# Fitting a helical minibinder to a bacterial UPF0102 protein

How does a small helical protein cover a greasy surface that is interrupted by charged side chains and polar backbone groups? That was the problem posed by a site on the bacterial UPF0102 protein SAMN05216233_110141, where a helix, neighbouring strands and loops, and the C-terminal tail came together.

Target sequence: MSFARMRFGRRSEKRAARHLKRRGYRILAMNAVTPLGEIDIVAEDGETLVFVEVKARTTLLFGRPEEAVTRSKQATLARAALYWLKSRDALCRPARFDVVAIMAGGGASNVQVIENAFPIPIR

Starting minibinder, 69 residues long: MSEEEREALKQALLSFLSYRLVRLMRQDLSEEERRRKREEYFREYEEIYREFGLEDFIPNLRRFVDRYR

Backbone model:
Amino acid sequence: MSFARMRFGRRSEKRAARHLKRRGYRILAMNAVTPLGEIDIVAEDGETLVFVEVKARTTLLFGRPEEAVTRSKQATLARAALYWLKSRDALCRPARFDVVAIMAGGGASNVQVIENAFPIPIR
Amino acid sequence: MSEEEREALKQALLSFLSYRLVRLMRQDLSEEERRRKREEYFREYEEIYREFGLEDFIPNLRRFVDRYR
């Protein structure tokens, strides 16, 4: 990944986190690294644990939640999330995956939260 | 995979299933529709359990889902 793309990704993650806080999420971790992959944001929405992938886009596209995140990336994120749950002894709490799509421009209308964007991928 | 790892994986998978079941119970659906969805979720996770080598926990999965009747 180029240096410029990495820097833009971090700005988008910070924007996503601020937006999620305004929606009532509590941020537990940013850029959580596990042996099985990195999780952009780990948060709470009430009692639900939320594993968030942040997508920085130049335009918002119509699409299915799974089209926002490739199946390969969904699998990586799912494995990382399962590891995170095990390592934190966060048993029996509800959990889901969200996607936050960020457009350039910085306004709140340029942030889209796709709640429960995809299930555990196995197929 | 150790028994401890198998138990942790089982519990982590139930975390994602419980989110879906809780949402289902809050939806304004007939009991028939809700039962159909619960069975759909059960079959989905049964397949996940087989993929992860957790077949011996499928009876526990059934009991977990049935708690949301």
């Amino acid at each position: 990944m180029s240096f410029a793309r990495m820097r833009f990704g971090r700005r988008s993650e910070k924007r996503a986190a601020r937006h999620l806080k305004r929606r009532g999420y509590r941020i537990l971790a940013m850029n959580a690294v596990t042996p099985l992959g990195e999780i952009d944001i780990v948060a709470e929405d009430g009692e639900t644990l939320v594993f968030v992938e942040v997508k920085a886009r130049t335009t918002l596209l119509f699409g299915r939640p799974e089209e926002a995140v490739t199946r390969s990336k969904q699998a990586t994120l799912a494995r990382a999330a399962l590891y995170w749950l095990k390592s934190r002894d966060a048993l029996c709490r509800p959990a889901r995956f969200d996607v936050v799509a960020i457009m350039a421009g910085g306004g709140a209308s340029n942030v889209q939260v796709i709640e429960n964007a995809f299930p555990i991928p196995i197929r | 995979m150790s028994e401890e790892e198998r138990e942790a994986l089982k519990q982590a998978l139930l975390s994602f299933l419980s989110y879906r079941l809780v949402r289902l119970m809050r939806q304004d659906l007939s009991e028939e529709e809700r039962r159909r969805k619960r069975e759909e979720y059960f079959r989905e996770y049964e397949e996940i359990y087989r993929e992860f080598g957790l077949e011996d926990f499928i009876p526990n999965l059934r009991r977990f889902v049935d708690r949301y009747r």

All structures and binding outcomes described here were estimated by computation, and none was measured.

In the starting model, the binder's first helix supplied most of the interface. Its Phe16 lay among the target's Phe51, Leu82, Leu85, Phe97 and Ile120, while the binder's second helix met Ile122 in the target's tail. A script chose the mutations, and each variant was built from and compared with the incumbent, the best design up to that point.

## The second helix and the target's tail

Glu44→Gln/Glu47→Pro gave a far poorer predicted binder than the starting design. The binder's Glu47 had rested against the target's Ile122, which Glu44 only grazed, and the variant could not be placed reliably on the target. Proline lacks the amide hydrogen that a helix uses for backbone bonding, making it the likelier culprit, although neither mutation was tested alone.

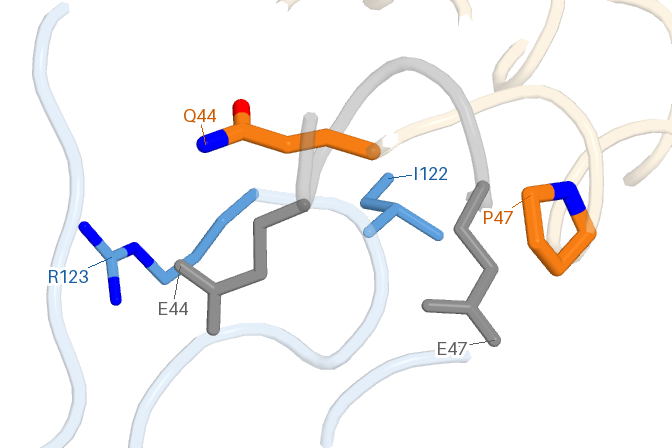
Glu44→Gln/Glu47→Pro near the target's Ile122 and Arg123, with old side chains in gray, new ones in orange and target residues in blue. Throughout, dashed lines are the polar contacts of just the one model drawn; only those that persist from model to model count as bonds in the text.

## Along the first helix

Glu5→Gln came out far behind in the prediction. Near the start of the binder's first helix, Glu5 had formed a salt bridge with the target's Lys86. Glutamine has nearly the same shape but no charge, so the absence of a convincing complex suggested that the charge mattered.

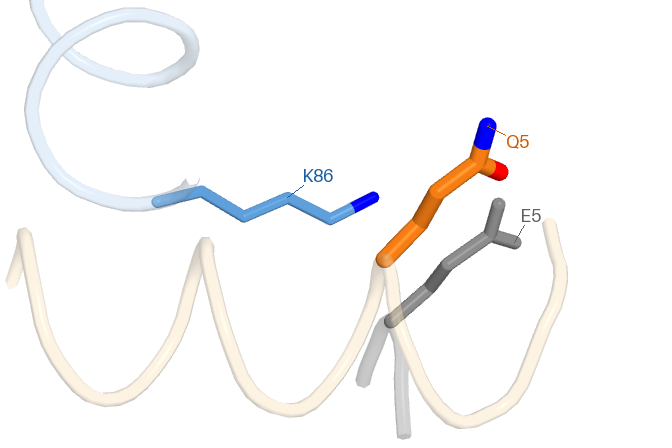
Glu5→Gln beside the target's Lys86, with the variant overlaid on the incumbent's pose.

Ser15→Ile/Tyr19→Met was expected to reduce affinity sharply. The binder's Ser15 had hydrogen-bonded to the backbone of the target's Arg93, while Tyr19 lay against the target's Thr48, Pro94, Ala95, Arg96 and Asn116. No dependable binding mode emerged. Losing either the small hydroxyl side chain or the broad ring could have been responsible.

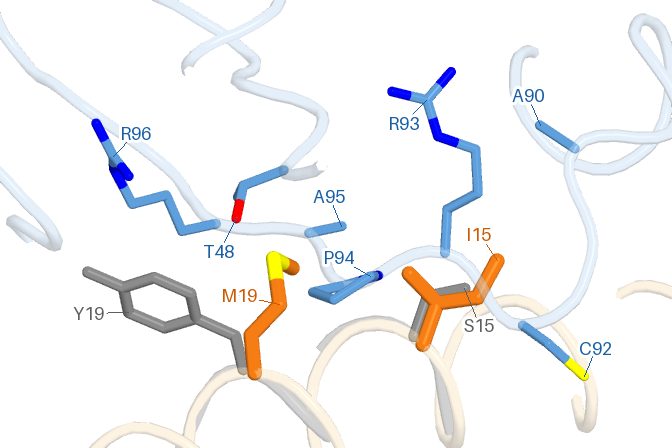
Ser15→Ile/Tyr19→Met overlaid on the incumbent's pose, near the target's Thr48, Arg93, Pro94 and Arg96.

Tyr19→Met/Glu47→Ile also fell far behind in the prediction, with its position on the target uncertain. Flexible methionine may have been a poor substitute for a flat ring beside the target's Pro94 and Arg96. However, the binder's contact with the target's Ile122 was altered too, so the blame could not be assigned.

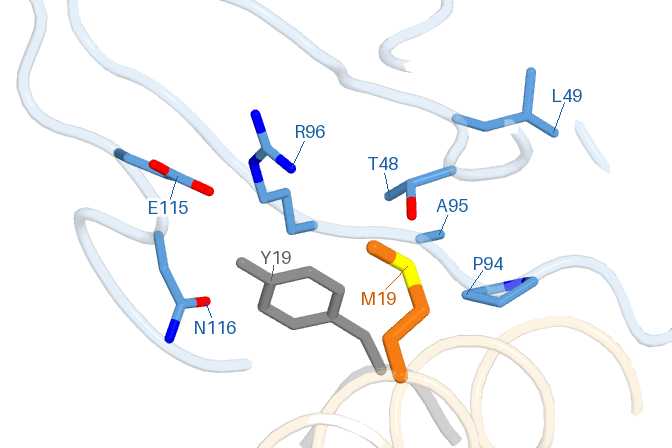
Tyr19→Met overlaid on the incumbent's pose, among the target's Thr48, Pro94, Arg96 and Asn116.

With Leu13→Lys, predicted binding became much poorer. The binder's leucine had spanned the target's Leu82 and Ile120, linking helix and tail. The variant had no credible docking arrangement, plausibly because a charged amine would have to shed water to sit between those hydrocarbon side chains.

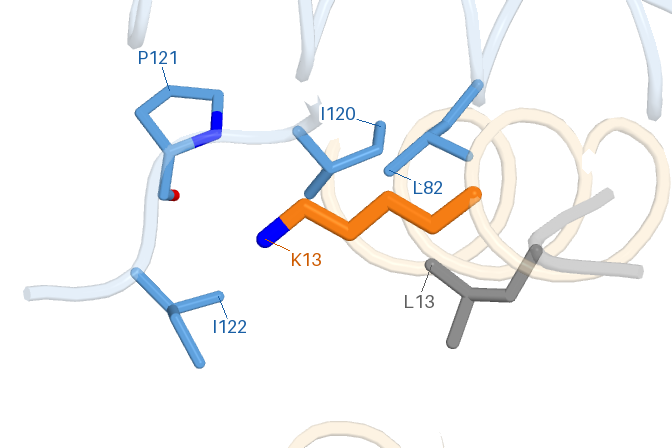
Leu13→Lys superimposed on the incumbent's pose, near the target's Leu82 and Ile120.

Glu5→Ser was likewise a far poorer predicted binder. Short, neutral serine could not reproduce the salt bridge to the target's Lys86, and the modelled complex was unreliable. Together with the glutamine result, this implied that polarity alone was insufficient at binder position 5 in the starting design.

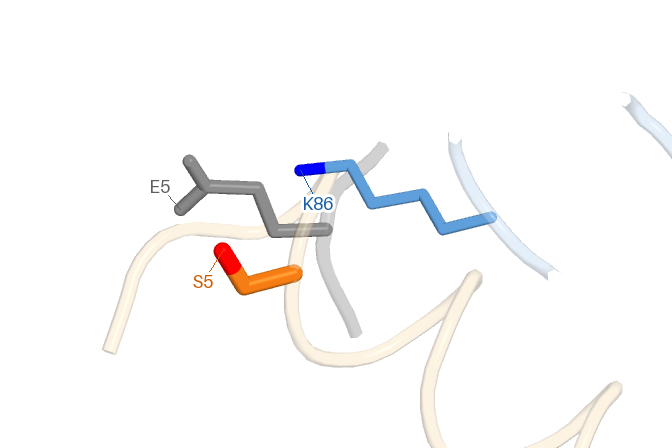
Glu5→Ser superimposed on the incumbent's pose, beside the target's Lys86.

For Ala8→Asp, the expectation was a large loss of affinity. The binder's Ala8 had nestled against the target's Lys86, and no trustworthy placement was found after the change. An acid beside lysine can look attractive, but this close approach may have left too little room for a carboxylate and its surrounding water.

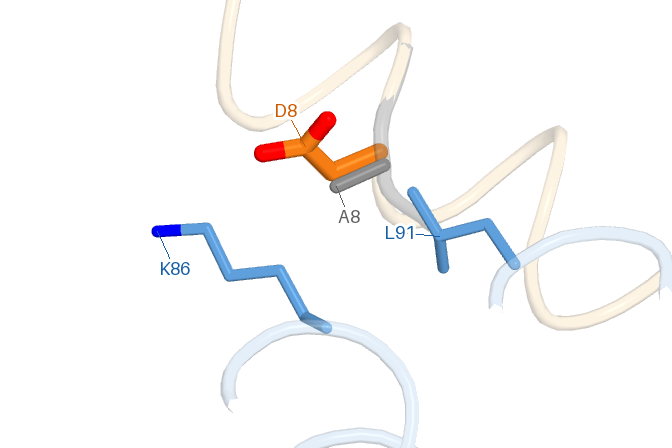
Ala8→Asp near the target's Lys86 and Leu91.

Leu9→Glu came out far ahead in the prediction and became the incumbent. Binder position 9 exchanged a nonpolar contact with the target's Leu82 for a salt bridge with Lys86, while the binder's Phe52 gained a contact with Leu82. The design thus appeared to pair the charge while keeping the leucine covered. Compared with the aspartate one position earlier, it suggested that an acid's location and reach were important.

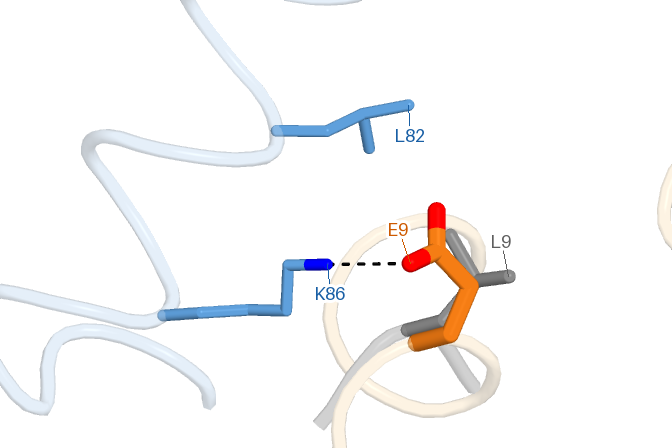
Leu9→Glu near the target's Leu82 and Lys86.

## The hydrophobic centre and its surroundings

Added to the Glu9 incumbent, Ala12→Gly/Glu51→Lys produced a much poorer predicted binder. The binder's Ala12 had touched the target's Leu85, and Glu51 had lain against Ile122 and Arg123 of the tail, hydrogen-bonding to the latter's backbone. The variant's binding mode was unresolved. Glycine may have loosened the helix, lysine may have repelled the arginine, or both.

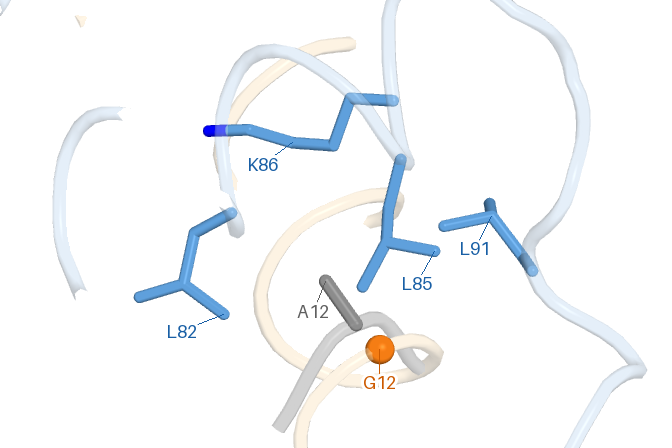
Ala12→Gly overlaid on the incumbent's pose, near the target's Leu82, Leu85 and Leu91.

Tyr68→Phe was predicted to weaken binding greatly. Neither side chain, on the binder's third helix, made a lasting contact with the target, although the binder's Glu51 lost its packing against the target's Ile122. An indirect effect on the fold was possible, but the contacts did not explain so large a change.

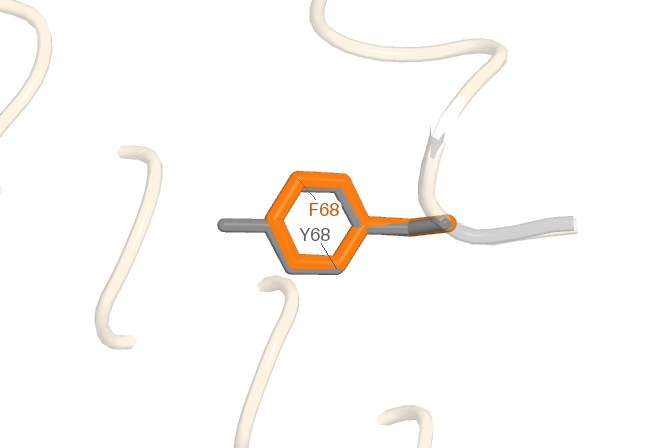
Tyr68→Phe in the binder, with no target residue near enough to draw.

Phe16→Trp landed far behind the incumbent in the prediction. The binder's phenylalanine had occupied the hydrophobic centre, between the target's helix, strands and tail. With tryptophan there was no reliable fit, suggesting that this pocket could not accommodate the larger ring system or its polar NH.

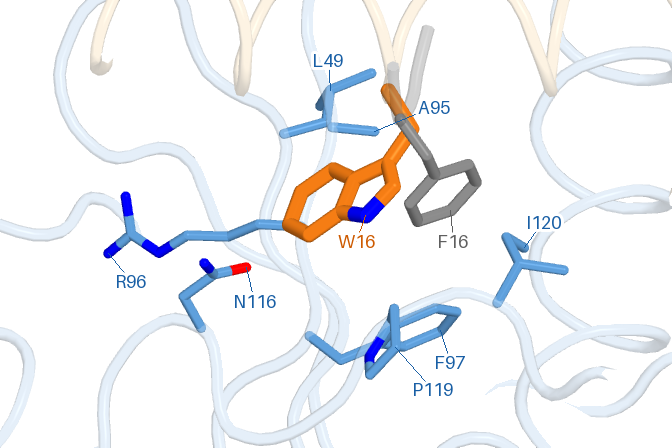
Phe16→Trp overlaid on the incumbent's pose, near the target's Ala95, Arg96, Phe97 and Ile120.

A steep fall in expected affinity followed Glu47→Asp. The binder's glutamate had leaned on the target's Ile122, whereas the variant could not be positioned with confidence. Aspartate keeps the charge but is one methylene shorter and less favourable in helices, so reach or helix stability may have mattered. The earlier proline and isoleucine variants were compatible with that reading.

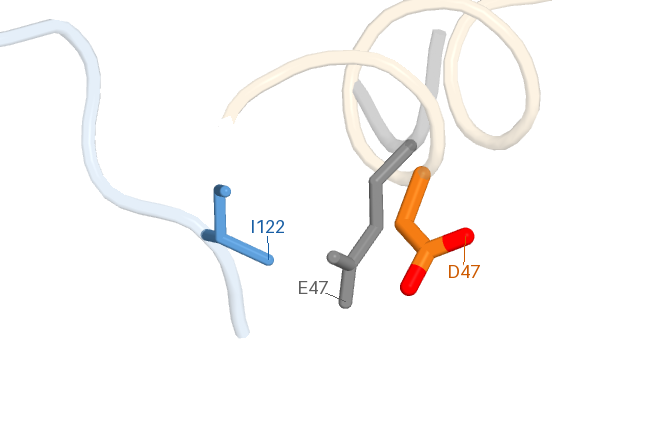
Glu47→Asp superimposed on the incumbent's pose, beside the target's Ile122.

Ala12→Glu made the design a far poorer predicted binder. The binder's methyl group had fitted against the target's Leu85, and its replacement left no convincing complex. A long, charged side chain probably suited neither the space nor its nonpolar lining.

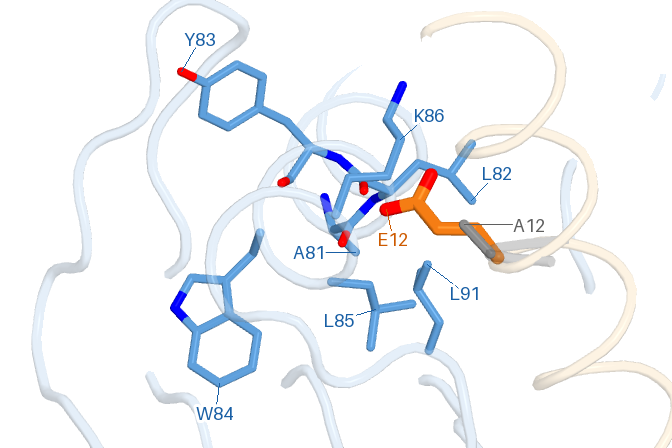
Ala12→Glu superimposed on the incumbent's pose, near the target's Leu82, Leu85, Lys86 and Leu91.

## The loop after the target's helix

Ser18→Arg was expected to enhance affinity and was carried forward with Glu9. The binder's serine had only brushed the target's Pro94. Arginine lay against both Cys92 and Pro94 and hydrogen-bonded to the Cys92 backbone. Its advantage seemed to come from length and hydrogen-bond donation, since no salt bridge appeared.

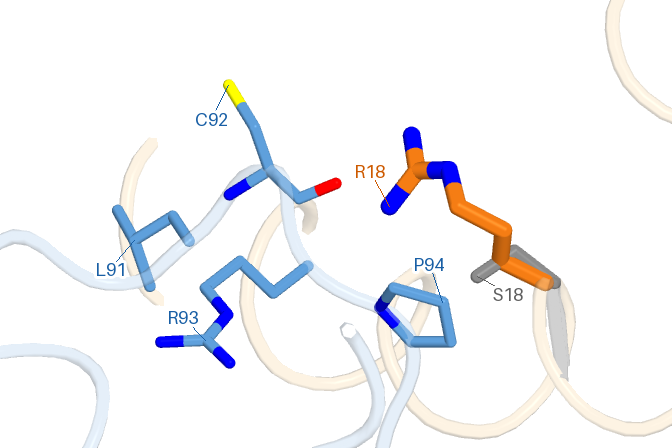
Ser18→Arg beside the target's Leu91, Cys92, Arg93 and Pro94.

Against this new incumbent, Ser15→Glu came out far behind in the prediction. The binder's Ser15 had hydrogen-bonded to the backbone of the target's Leu91 and Arg93, while its own backbone bonded to that of Ala95. The variant lacked a dependable placement. Like the isoleucine tried earlier, glutamate is bulkier and has no hydroxyl to donate a hydrogen bond, which probably prevented such a close approach.

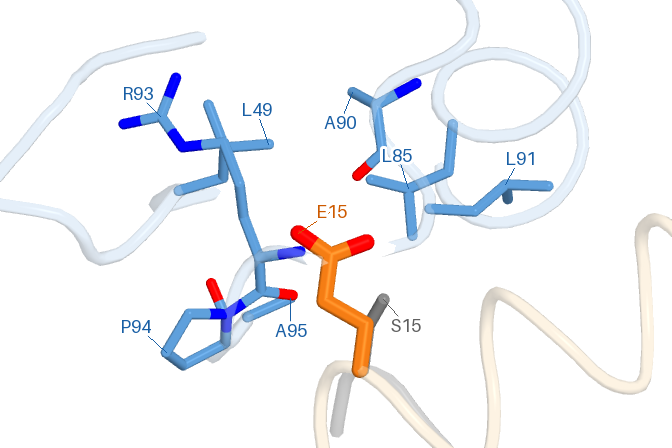
Ser15→Glu overlaid on the incumbent's pose, near the target's Leu91, Arg93 and Ala95.

## Along the target's C-terminal residues

Leu24→Val/Glu51→Gln yielded a better predicted binder, and both mutations were kept. Binder position 24 had no persistent target contact before or after. In the incumbent, Glu51 had hydrogen-bonded to the backbone of the target's Arg123, whereas Gln51 rested against Ile122 and Arg123. A neutral amide may have sat more comfortably beside isoleucine, but an indirect contribution from valine could not be excluded.

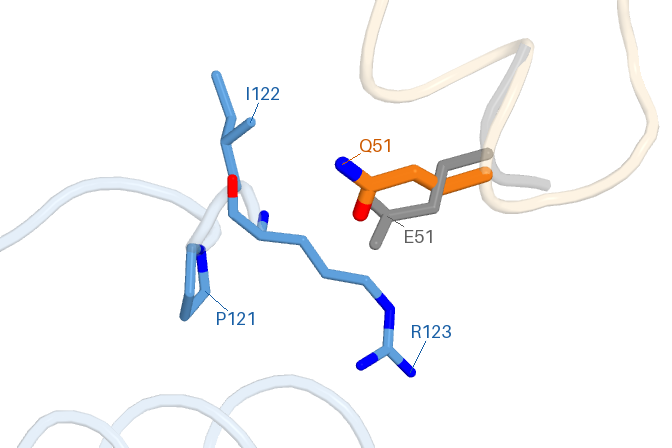
Glu51→Gln near the target's Pro121, Ile122 and Arg123.

Glu44→His/Ile48→Val came out ahead in the prediction and replaced the incumbent. The binder's His44 retained the contact that Glu44 had by then made with the target's Ile122, and added packing against Pro119 and a hydrogen bond to the Ile120 backbone. The smaller Val48 kept the contact with Ile120 but gave up Ile122. Elsewhere, the binder's Tyr45 met the target's Ile120, and the binder's Arg20 touched Pro119 and hydrogen-bonded to Asn116. Together, the mutations may have let the tail settle more fully against both helices.

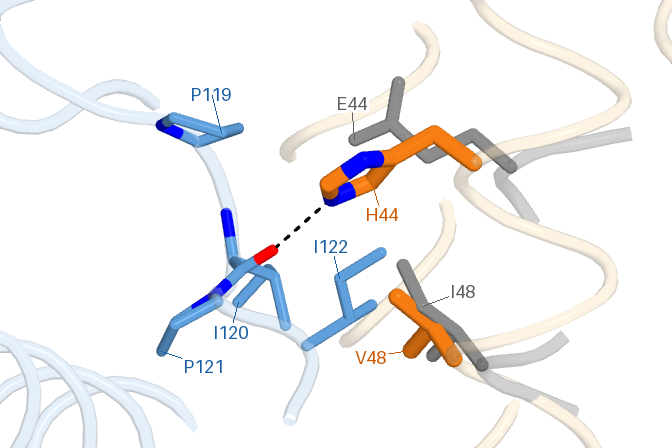
Glu44→His/Ile48→Val beside the target's Pro119, Ile120, Pro121 and Ile122.

## The whole interface

The best design overall carried Leu9→Glu/Ser18→Arg/Leu24→Val/Glu44→His/Ile48→Val/Glu51→Gln and was a far better predicted binder than the starting design.

Its sequence: MSEEEREAEKQALLSFLRYRLVRVMRQDLSEEERRRKREEYFRHYEEVYRQFGLEDFIPNLRRFVDRYR

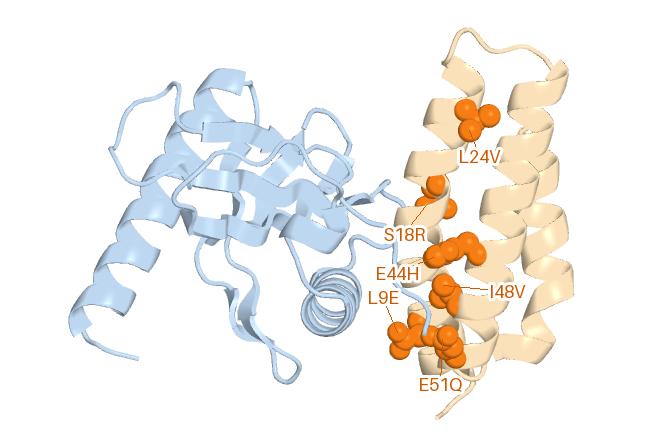
The final complex, with the target in pale blue, the binder in pale orange and side chains that differ from the start as orange spheres.

The predictions favoured a closely fitted nonpolar centre, with the binder's Ala12, Leu13 and Phe16 covering the patch around the target's Leu82, Leu85 and Ile120. At the target's Lys86, they favoured glutamate at binder position 9 beside a small Ala8. Glu5 mattered in the starting design, although its salt bridge was absent from the final interface.

Along the target's loop, the preferred binder side chains were donors to the backbone: a small serine at 15 and a long arginine at 18, with the Tyr19 ring alongside. The tail was best matched by the binder's Arg20, His44, Tyr45, Glu47, Val48 and Gln51, which combined packing with hydrogen bonds, though among these only position 47 was tested alone.

The predictions argued against charge at binder positions 8, 12, 13 and 15, a larger ring at 16, a shorter acid at 47, and removal of the Tyr68 hydroxyl, even though it lay outside the interface.